Editing a nanobody against a putative phage excisionase

The target was a putative phage excisionase from Sphingomonadaceae. Its site combined a helical face with neighbouring strands and loops. All structures and binding effects described here were predicted by a model, and none was measured in an experiment.

Target sequence: MTAETGVVHARYVRIKKFAELTGYTEKAIYHKIENGTWLQGRHYRRAPDGHICIDMEGFYRWVEGAAGPV

Starting nanobody: QVQLQESGGGLVQAGESLRLSCAASGGTFSDYSMGWFRQAPGKEREFVASIGIYGGDTYAMDFVKGRFTISRDNSKNTLYLQMNSLKPEDTAVYYCAALDELDISALEEEYDYWGQGTQVTVSS

A model of the two together, with the target as the first chain:
Amino acid sequence: MTAETGVVHARYVRIKKFAELTGYTEKAIYHKIENGTWLQGRHYRRAPDGHICIDMEGFYRWVEGAAGPV
Amino acid sequence: QVQLQESGGGLVQAGESLRLSCAASGGTFSDYSMGWFRQAPGKEREFVASIGIYGGDTYAMDFVKGRFTISRDNSKNTLYLQMNSLKPEDTAVYYCAALDELDISALEEEYDYWGQGTQVTVSS
Repeated sequence: MTAETGVVHARYVRIKKFAELTGYTEKAIYHKIENGTWLQGRHYRRAPDGHICIDMEGFYRWVEGAAGPV
Repeated sequence: QVQLQESGGGLVQAGESLRLSCAASGGTFSDYSMGWFRQAPGKEREFVASIGIYGGDTYAMDFVKGRFTISRDNSKNTLYLQMNSLKPEDTAVYYCAALDELDISALEEEYDYWGQGTQVTVSS
């Protein structure tokens, strides 16, 4: 009989962790933010300490969607 | 290692404008995200604004939003802070700082390199 374990899924992750999880480089991620491919409030948010936090649900929608911005 | 030198401070009257510059040397300026901090007499240093390595990602505190604009010119190795509609409470020593990371930060303890500061004094 195997024991069940819980898994906690972070909705928001810093750029470094996001790169580790997905295989994108940090530079590629940041470039998408800087050039407007990813939008604040949709794919990421800025925490009060200034750091970017990627919205994993926003990322999933971006990967799955065929529509352009908005 | 990068070396930073601020300039452009001075004495102005409330409502006037100043532009601060921060010249970088001794490193590759385009590798650093950059920030402006300020310290009023008797207060802790506080974050003002930051800008990412490409110049498009900016973040500023609400108390200066709409009045201050951070920018950079990587071809001149220079960071700028345009300060409009200055108020007496903007009186402080202003510091530029550099962080060897792509992501910006509002946390002063994360910044690796600092300038010596430039005094801005706003009289009523």

Numbering runs sequentially along each chain, with no antibody scheme. The target's helical face presented Glu26, Lys27, Tyr30 and Glu34, while the strands and their connecting loop presented Arg46, Asp49, Gly50, His51 and Ile52. The nanobody met them with two binding loops, CDR2 and CDR3. Each variant was made from the current lead, the best design up to that point, and compared with it.

1. Y54P, in CDR2, ranked lower than the starting design. The binder's Tyr54 had rested against the target's Tyr30, His31 and Glu34. The model could not place the variant reliably, so its contacts were unknown. Proline removes the aromatic ring and restricts the backbone, and either change might have contributed.

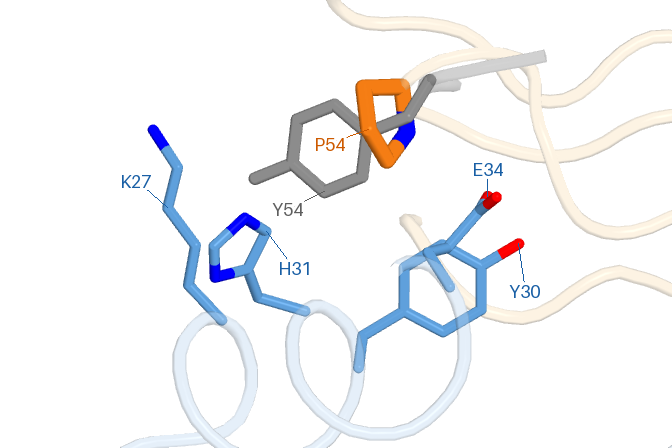
Y54P overlaid on the earlier design's pose, with the old side chain gray, the new one orange, and target Lys27, Tyr30, His31 and Glu34 blue. Each close-up shows one of several predicted models, with close polar atoms joined by dashes; the description keeps to bonds found in a majority of the models.

2. L102I, in CDR3, was predicted to be tolerated, with no gain to displace the current lead. Like leucine, isoleucine lay against the target's Glu26 and Lys27. A backbone hydrogen bond to target Tyr30 gave way to packing against that residue, apparently an even exchange between side chains of equal size.

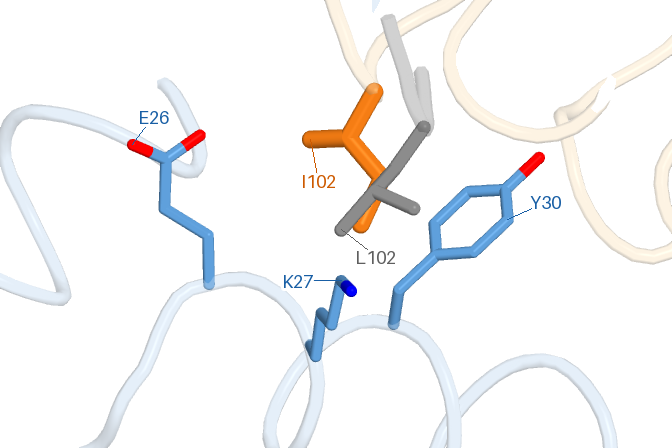
L102I beside target Glu26, Lys27 and Tyr30.

3. G56W, in CDR2, came out ahead in the prediction and became the current lead. Glycine had offered a backbone hydrogen bond to target Glu34, whereas tryptophan spread across target Tyr30, Ile33 and Glu34. Covering this helical surface with a broad ring probably outweighed the losses: binder Tyr54 and the Asp57 backbone let go of Glu34, and binder Ile104 left target Arg46.

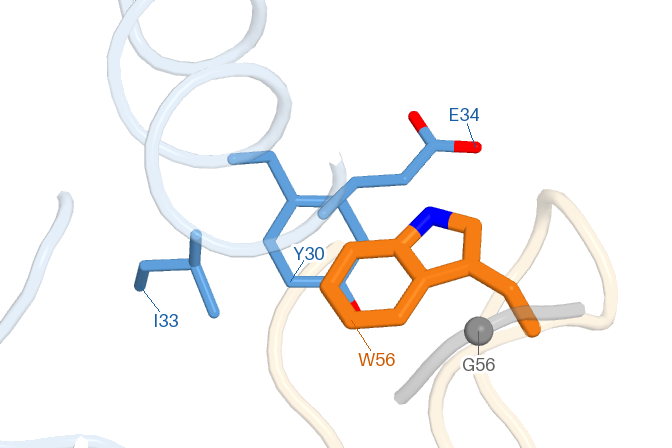
G56W with target Tyr30, Ile33 and Glu34.

4. Y59P/S105G, an edit in each loop, was far less likely to bind, by the model. Binder Tyr59 had leaned on target Arg46 and Gly50, while binder Ser105 had only grazed target Asp49 and His51. No dependable arrangement emerged for the variant. Proline may have distorted the backbone, or glycine loosened it, but their effects could not be separated.

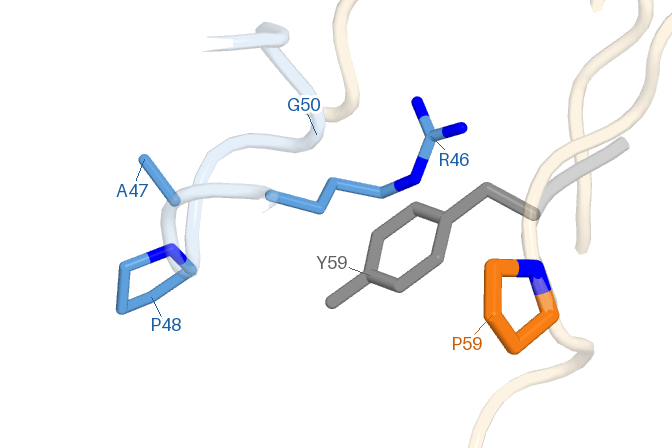
Y59P superimposed on the earlier design's pose, near target Arg46, Ala47, Pro48 and Gly50.

5. A106T, in CDR3, was predicted to be advantageous and was carried forward. Alanine had contacted target Asp49 and shared a backbone-to-backbone hydrogen bond with it. Threonine kept both interactions and added a hydrogen bond to the Asp49 backbone, so its hydroxyl plausibly secured this target loop. Elsewhere, binder Ser105 settled against target His51, and target Gly50 exchanged binder Tyr59 for Ile104 as a neighbour.

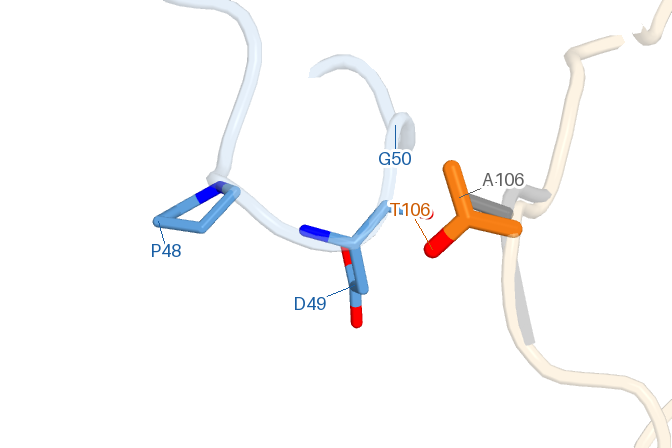
A106T next to target Pro48, Asp49 and Gly50.

6. Y59L/I104P, spanning both loops, ranked higher and became the current lead. Binder Leu59 kept tyrosine's contact with target Arg46 and recovered Gly50. Binder Pro104 only skimmed the target, giving up isoleucine's contact with Gly50 and backbone hydrogen bond to His51, while the adjacent Asp103 gained contact with target Tyr30. Proline may have helped shape CDR3, although neither edit could be credited alone.

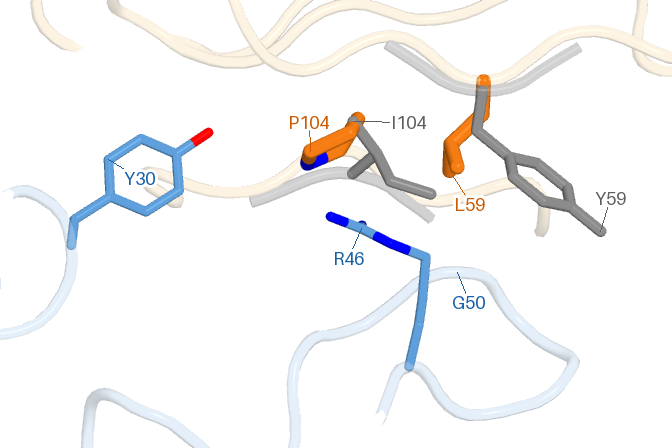
Y59L/I104P with target Tyr30, Arg46 and Gly50.

7. With L102F, predicted binding was weaker. Phenylalanine preserved leucine's contacts with target Glu26, Lys27 and Tyr30, including the backbone hydrogen bond. However, binder Asp57 and Asp103 both lost their packing against Tyr30, with Asp103 now touching target Ile15. The larger ring may have nudged its neighbours out of position.

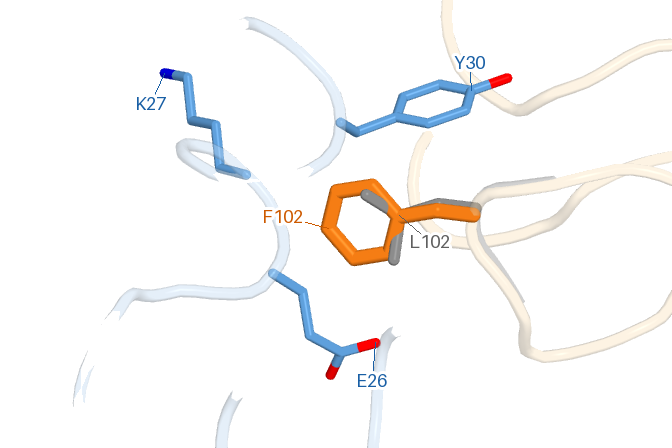
L102F among target Glu26, Lys27 and Tyr30.

8. P104Q came out far behind in the prediction. Where proline had made only faint contact, glutamine restored a backbone hydrogen bond to target His51. Yet target Tyr30 lost its packing with binder Asp57 and Asp103 and its hydrogen bond to the binder's Leu102 backbone. This suggested that proline's rigid ring helped position other residues, a role that needs little direct contact.

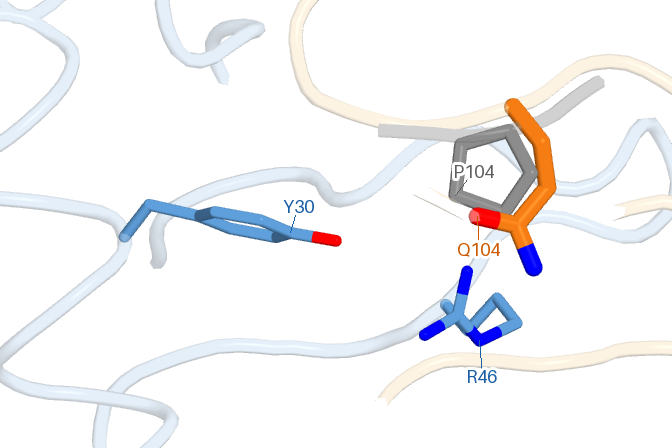
P104Q near target Tyr30 and Arg46.

9. I53Y/L59I, both in CDR2, ranked far lower. Binder Ile53 had rested on target Tyr30, but tyrosine instead contacted and hydrogen-bonded to target Lys27. Binder Ile59 retained leucine's contacts with target Arg46 and Gly50, and binder Leu102 lost its backbone bond to Tyr30. A looser fit around Tyr30 was one possible cause, though the changed branching at position 59 could also have mattered.

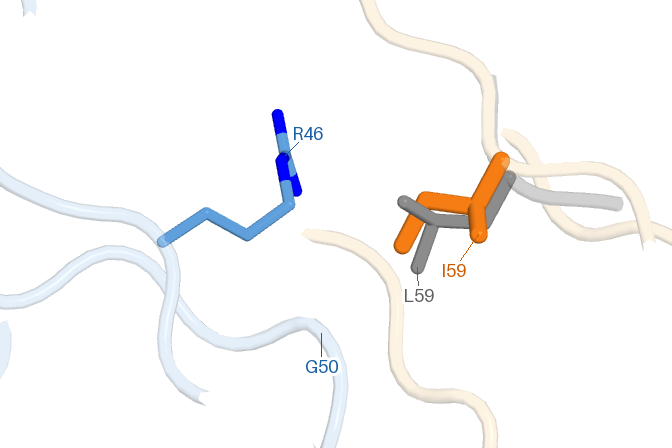
L59I beside target Arg46 and Gly50.

10. W56I was predicted to be severely damaging. Tryptophan had covered target Tyr30, Ile33 and Glu34, whereas isoleucine scarcely reached Glu34. Together with the earlier glycine comparison, this implied that hydrophobic character alone was insufficient here, and that the ring's reach and breadth mattered.

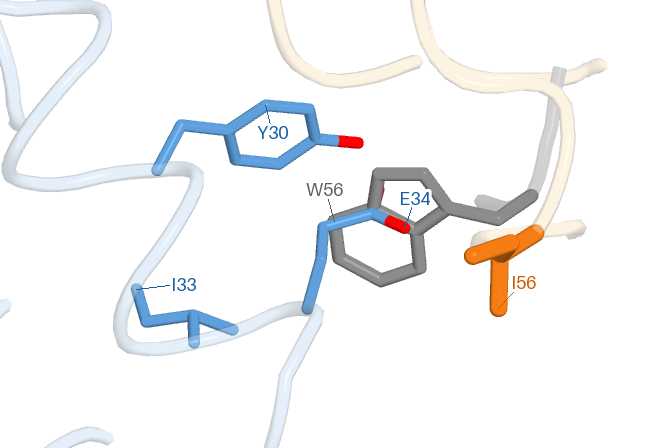
W56I facing target Tyr30, Ile33 and Glu34.

11. Y54W/L99M, in CDR2 and CDR3, ranked about level with the current lead and was not kept. Binder Trp54 extended tyrosine's contact with target Tyr30 to Lys27, His31 and Glu34, while binder Met99, like leucine, only brushed target His51. Binder Asp31 gained a salt bridge to Lys27, but packing was lost around target Tyr30 and Arg46. The gains and losses may have cancelled.

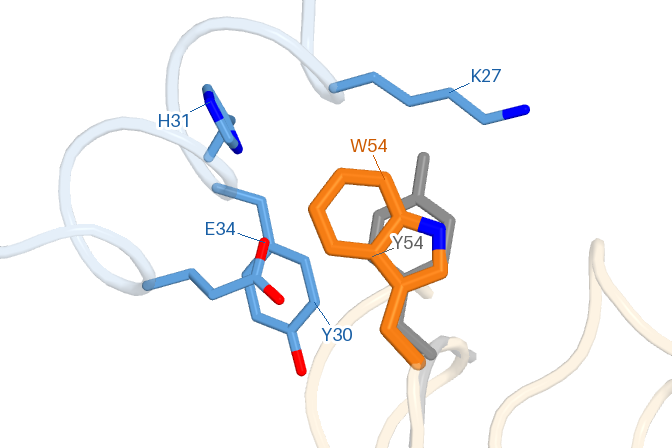
Y54W with target Lys27, Tyr30, His31 and Glu34.

12. S105K/T106I, in CDR3, made predicted binding far weaker. Binder Lys105 still touched target His51, and binder Ile106 touched target Asp49 and Gly50, but threonine's hydrogen bonds to Asp49 disappeared. So did binder Asp103's hydrogen bond to His51, binder Glu101's salt bridge to target Arg14, and binder Leu59's contact with Gly50. Replacing small hydroxyl side chains with bulkier ones probably disrupted this largely polar network.

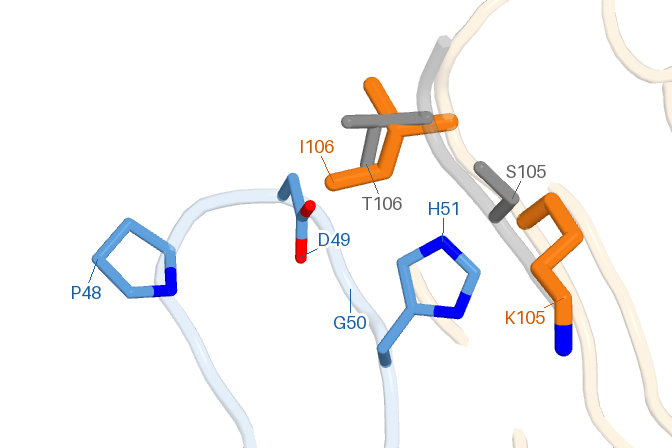
S105K/T106I alongside target Pro48, Asp49, Gly50 and His51.

13. D103Y, in CDR3, was much less likely to bind, by the model. Aspartate had hydrogen-bonded to target His51 and the backbone of Ile52. Tyrosine instead lay against target Ile15 and Tyr30 and bonded to Glu26. Binder Glu101 also switched its salt bridge from target Arg14 to Lys16, approaching the like-charged Glu26. The new contacts apparently could not replace the short carboxylate's hold on the strand.

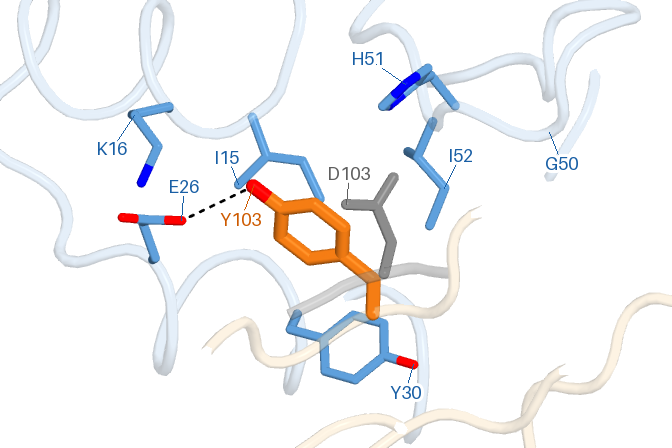
D103Y amid target Ile15, Lys16, Glu26, Tyr30, Gly50, His51 and Ile52.

14. L102V left predicted binding essentially unchanged, and leucine stayed. Valine gave up target Lys27 and reached Ile15, while keeping Glu26, Tyr30 and the backbone hydrogen bond. Binder Asp31 and Ile53 picked up contacts with Lys27, perhaps compensating. As with isoleucine, a branched aliphatic side chain seemed sufficient.

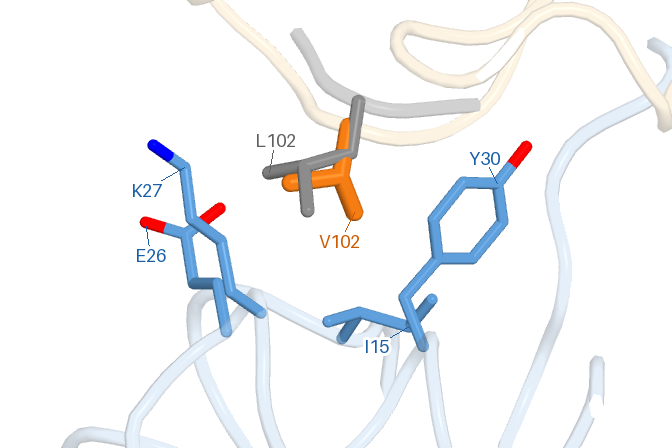
L102V near target Ile15, Glu26, Lys27 and Tyr30.

15. P104A/S105P, which moved the CDR3 proline along by one position, ranked far lower. Binder Ala104 made only slight contact with target Gly50, and binder Pro105 touched target His51 as serine had. Binder Asp103 lost its packing against target Tyr30. These modest changes did not explain so large a drop, though altered backbone preferences might have contributed.

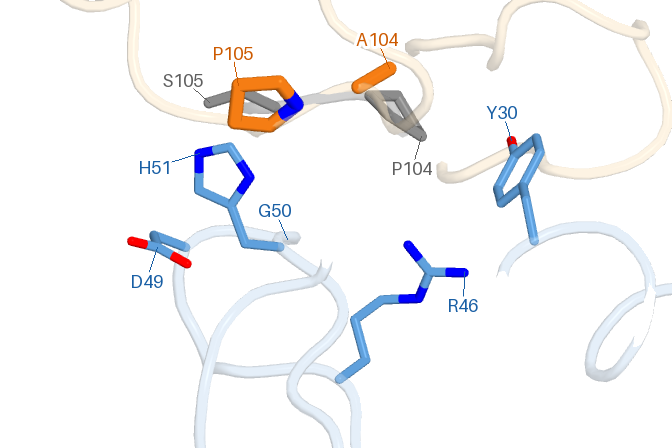
P104A/S105P with target Tyr30, Arg46, Asp49, Gly50 and His51.

16. S105L fell far behind in the prediction. Leucine kept serine's contact with target His51 and added Gly50, but binder Leu59 lost Gly50, binder Asp103 lost its hydrogen bond to His51, and binder Glu101 lost its bridge to target Arg14. The same losses had accompanied S105K/T106I. Their return with a single edit suggested that bulk at position 105 was enough to disturb the interface.

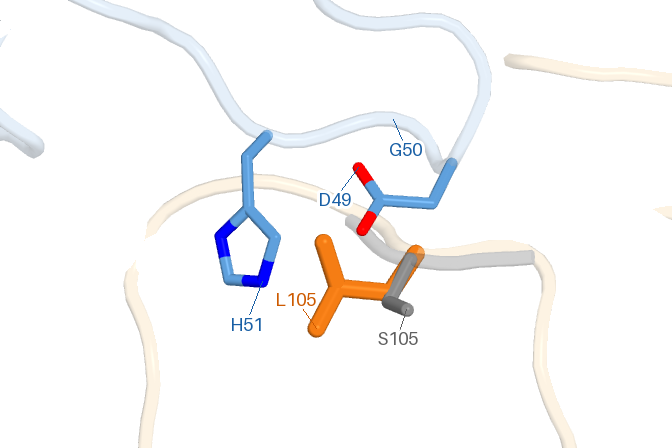
S105L beside target Asp49, Gly50 and His51.

17. L107T, in CDR3, was predicted to be tolerated, leaving the current lead in place. Leucine had rested against target Asp49, and the shorter threonine hardly reached it. That contact between a hydrocarbon side chain and a charged residue probably contributed little.

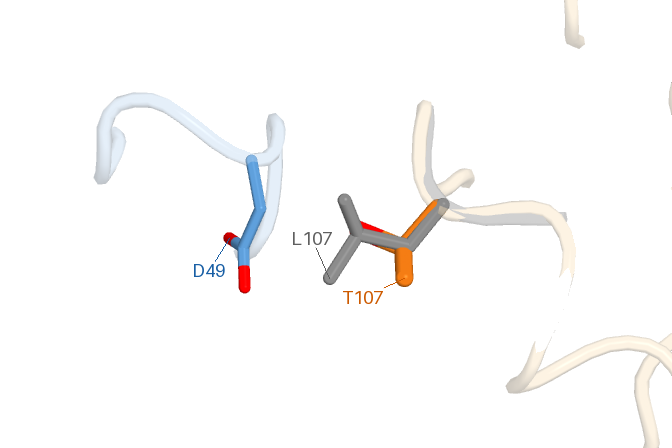
L107T next to target Asp49.

18. D57E/L102N, across both loops, was predicted to be highly damaging. Binder Asp57 had hydrogen-bonded to target Tyr30 and formed a salt bridge with Arg46, while binder Leu102 had lain along the target helix. The variant could not be positioned with confidence. Glutamate's extra length or asparagine's polarity might have been responsible, but neither was tested alone.

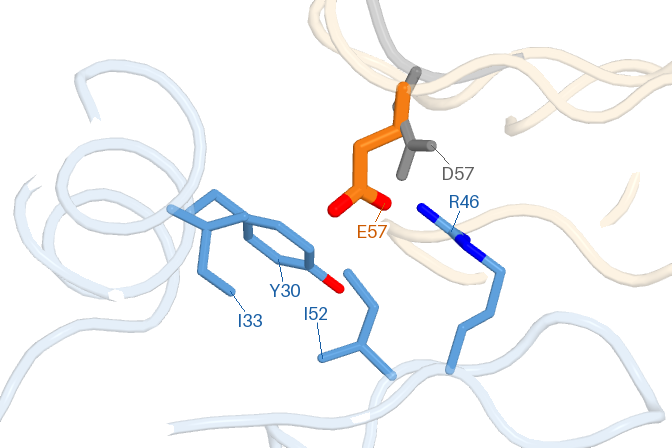
D57E with target Tyr30, Ile33, Arg46 and Ile52.

The best design overall was variant 6, carrying G56W/Y59L/I104P/A106T. It ranked far higher than the starting nanobody, and its interface was predicted with moderate confidence.

Final sequence: QVQLQESGGGLVQAGESLRLSCAASGGTFSDYSMGWFRQAPGKEREFVASIGIYGWDTLAMDFVKGRFTISRDNSKNTLYLQMNSLKPEDTAVYYCAALDELDPSTLEEEYDYWGQGTQVTVSS

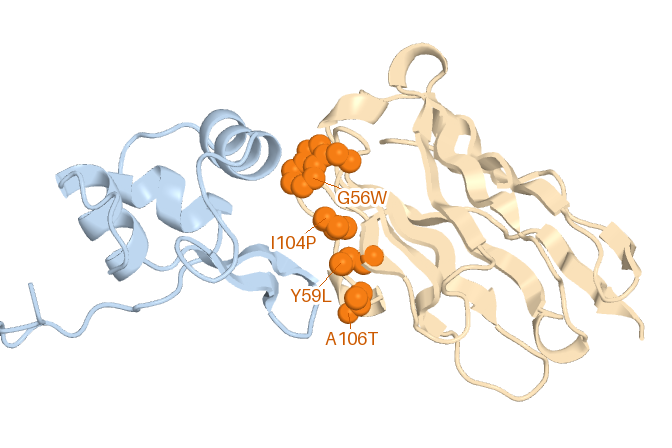
The whole final complex, with the target pale blue, the binder pale orange, and side chains that differ from the start as orange spheres.

So what did this target want from a binder? On the helical face, the predictions favored surrounding target Tyr30, with a broad aromatic side chain at binder position 56 and a branched aliphatic one at 102, where leucine, isoleucine and valine served similarly. Along the strands and loop, they favored short polar side chains: binder Asp103 bonding to target His51 and Ile52, binder Thr106 bonding to target Asp49, and a small serine at 105. The binder's Ile53, Asp57, Leu59 and Pro104 completed the preferred arrangement, although evidence for the first three came only from paired edits.

The predictions disfavored isoleucine at binder position 56, aromatic replacements at 102 or 103, glutamine at 104, bulk at 105, and the variants that put proline into CDR2. Added contacts tended not to help when they came at the expense of the packing around target Tyr30 or binder Asp103's hydrogen bond to target His51.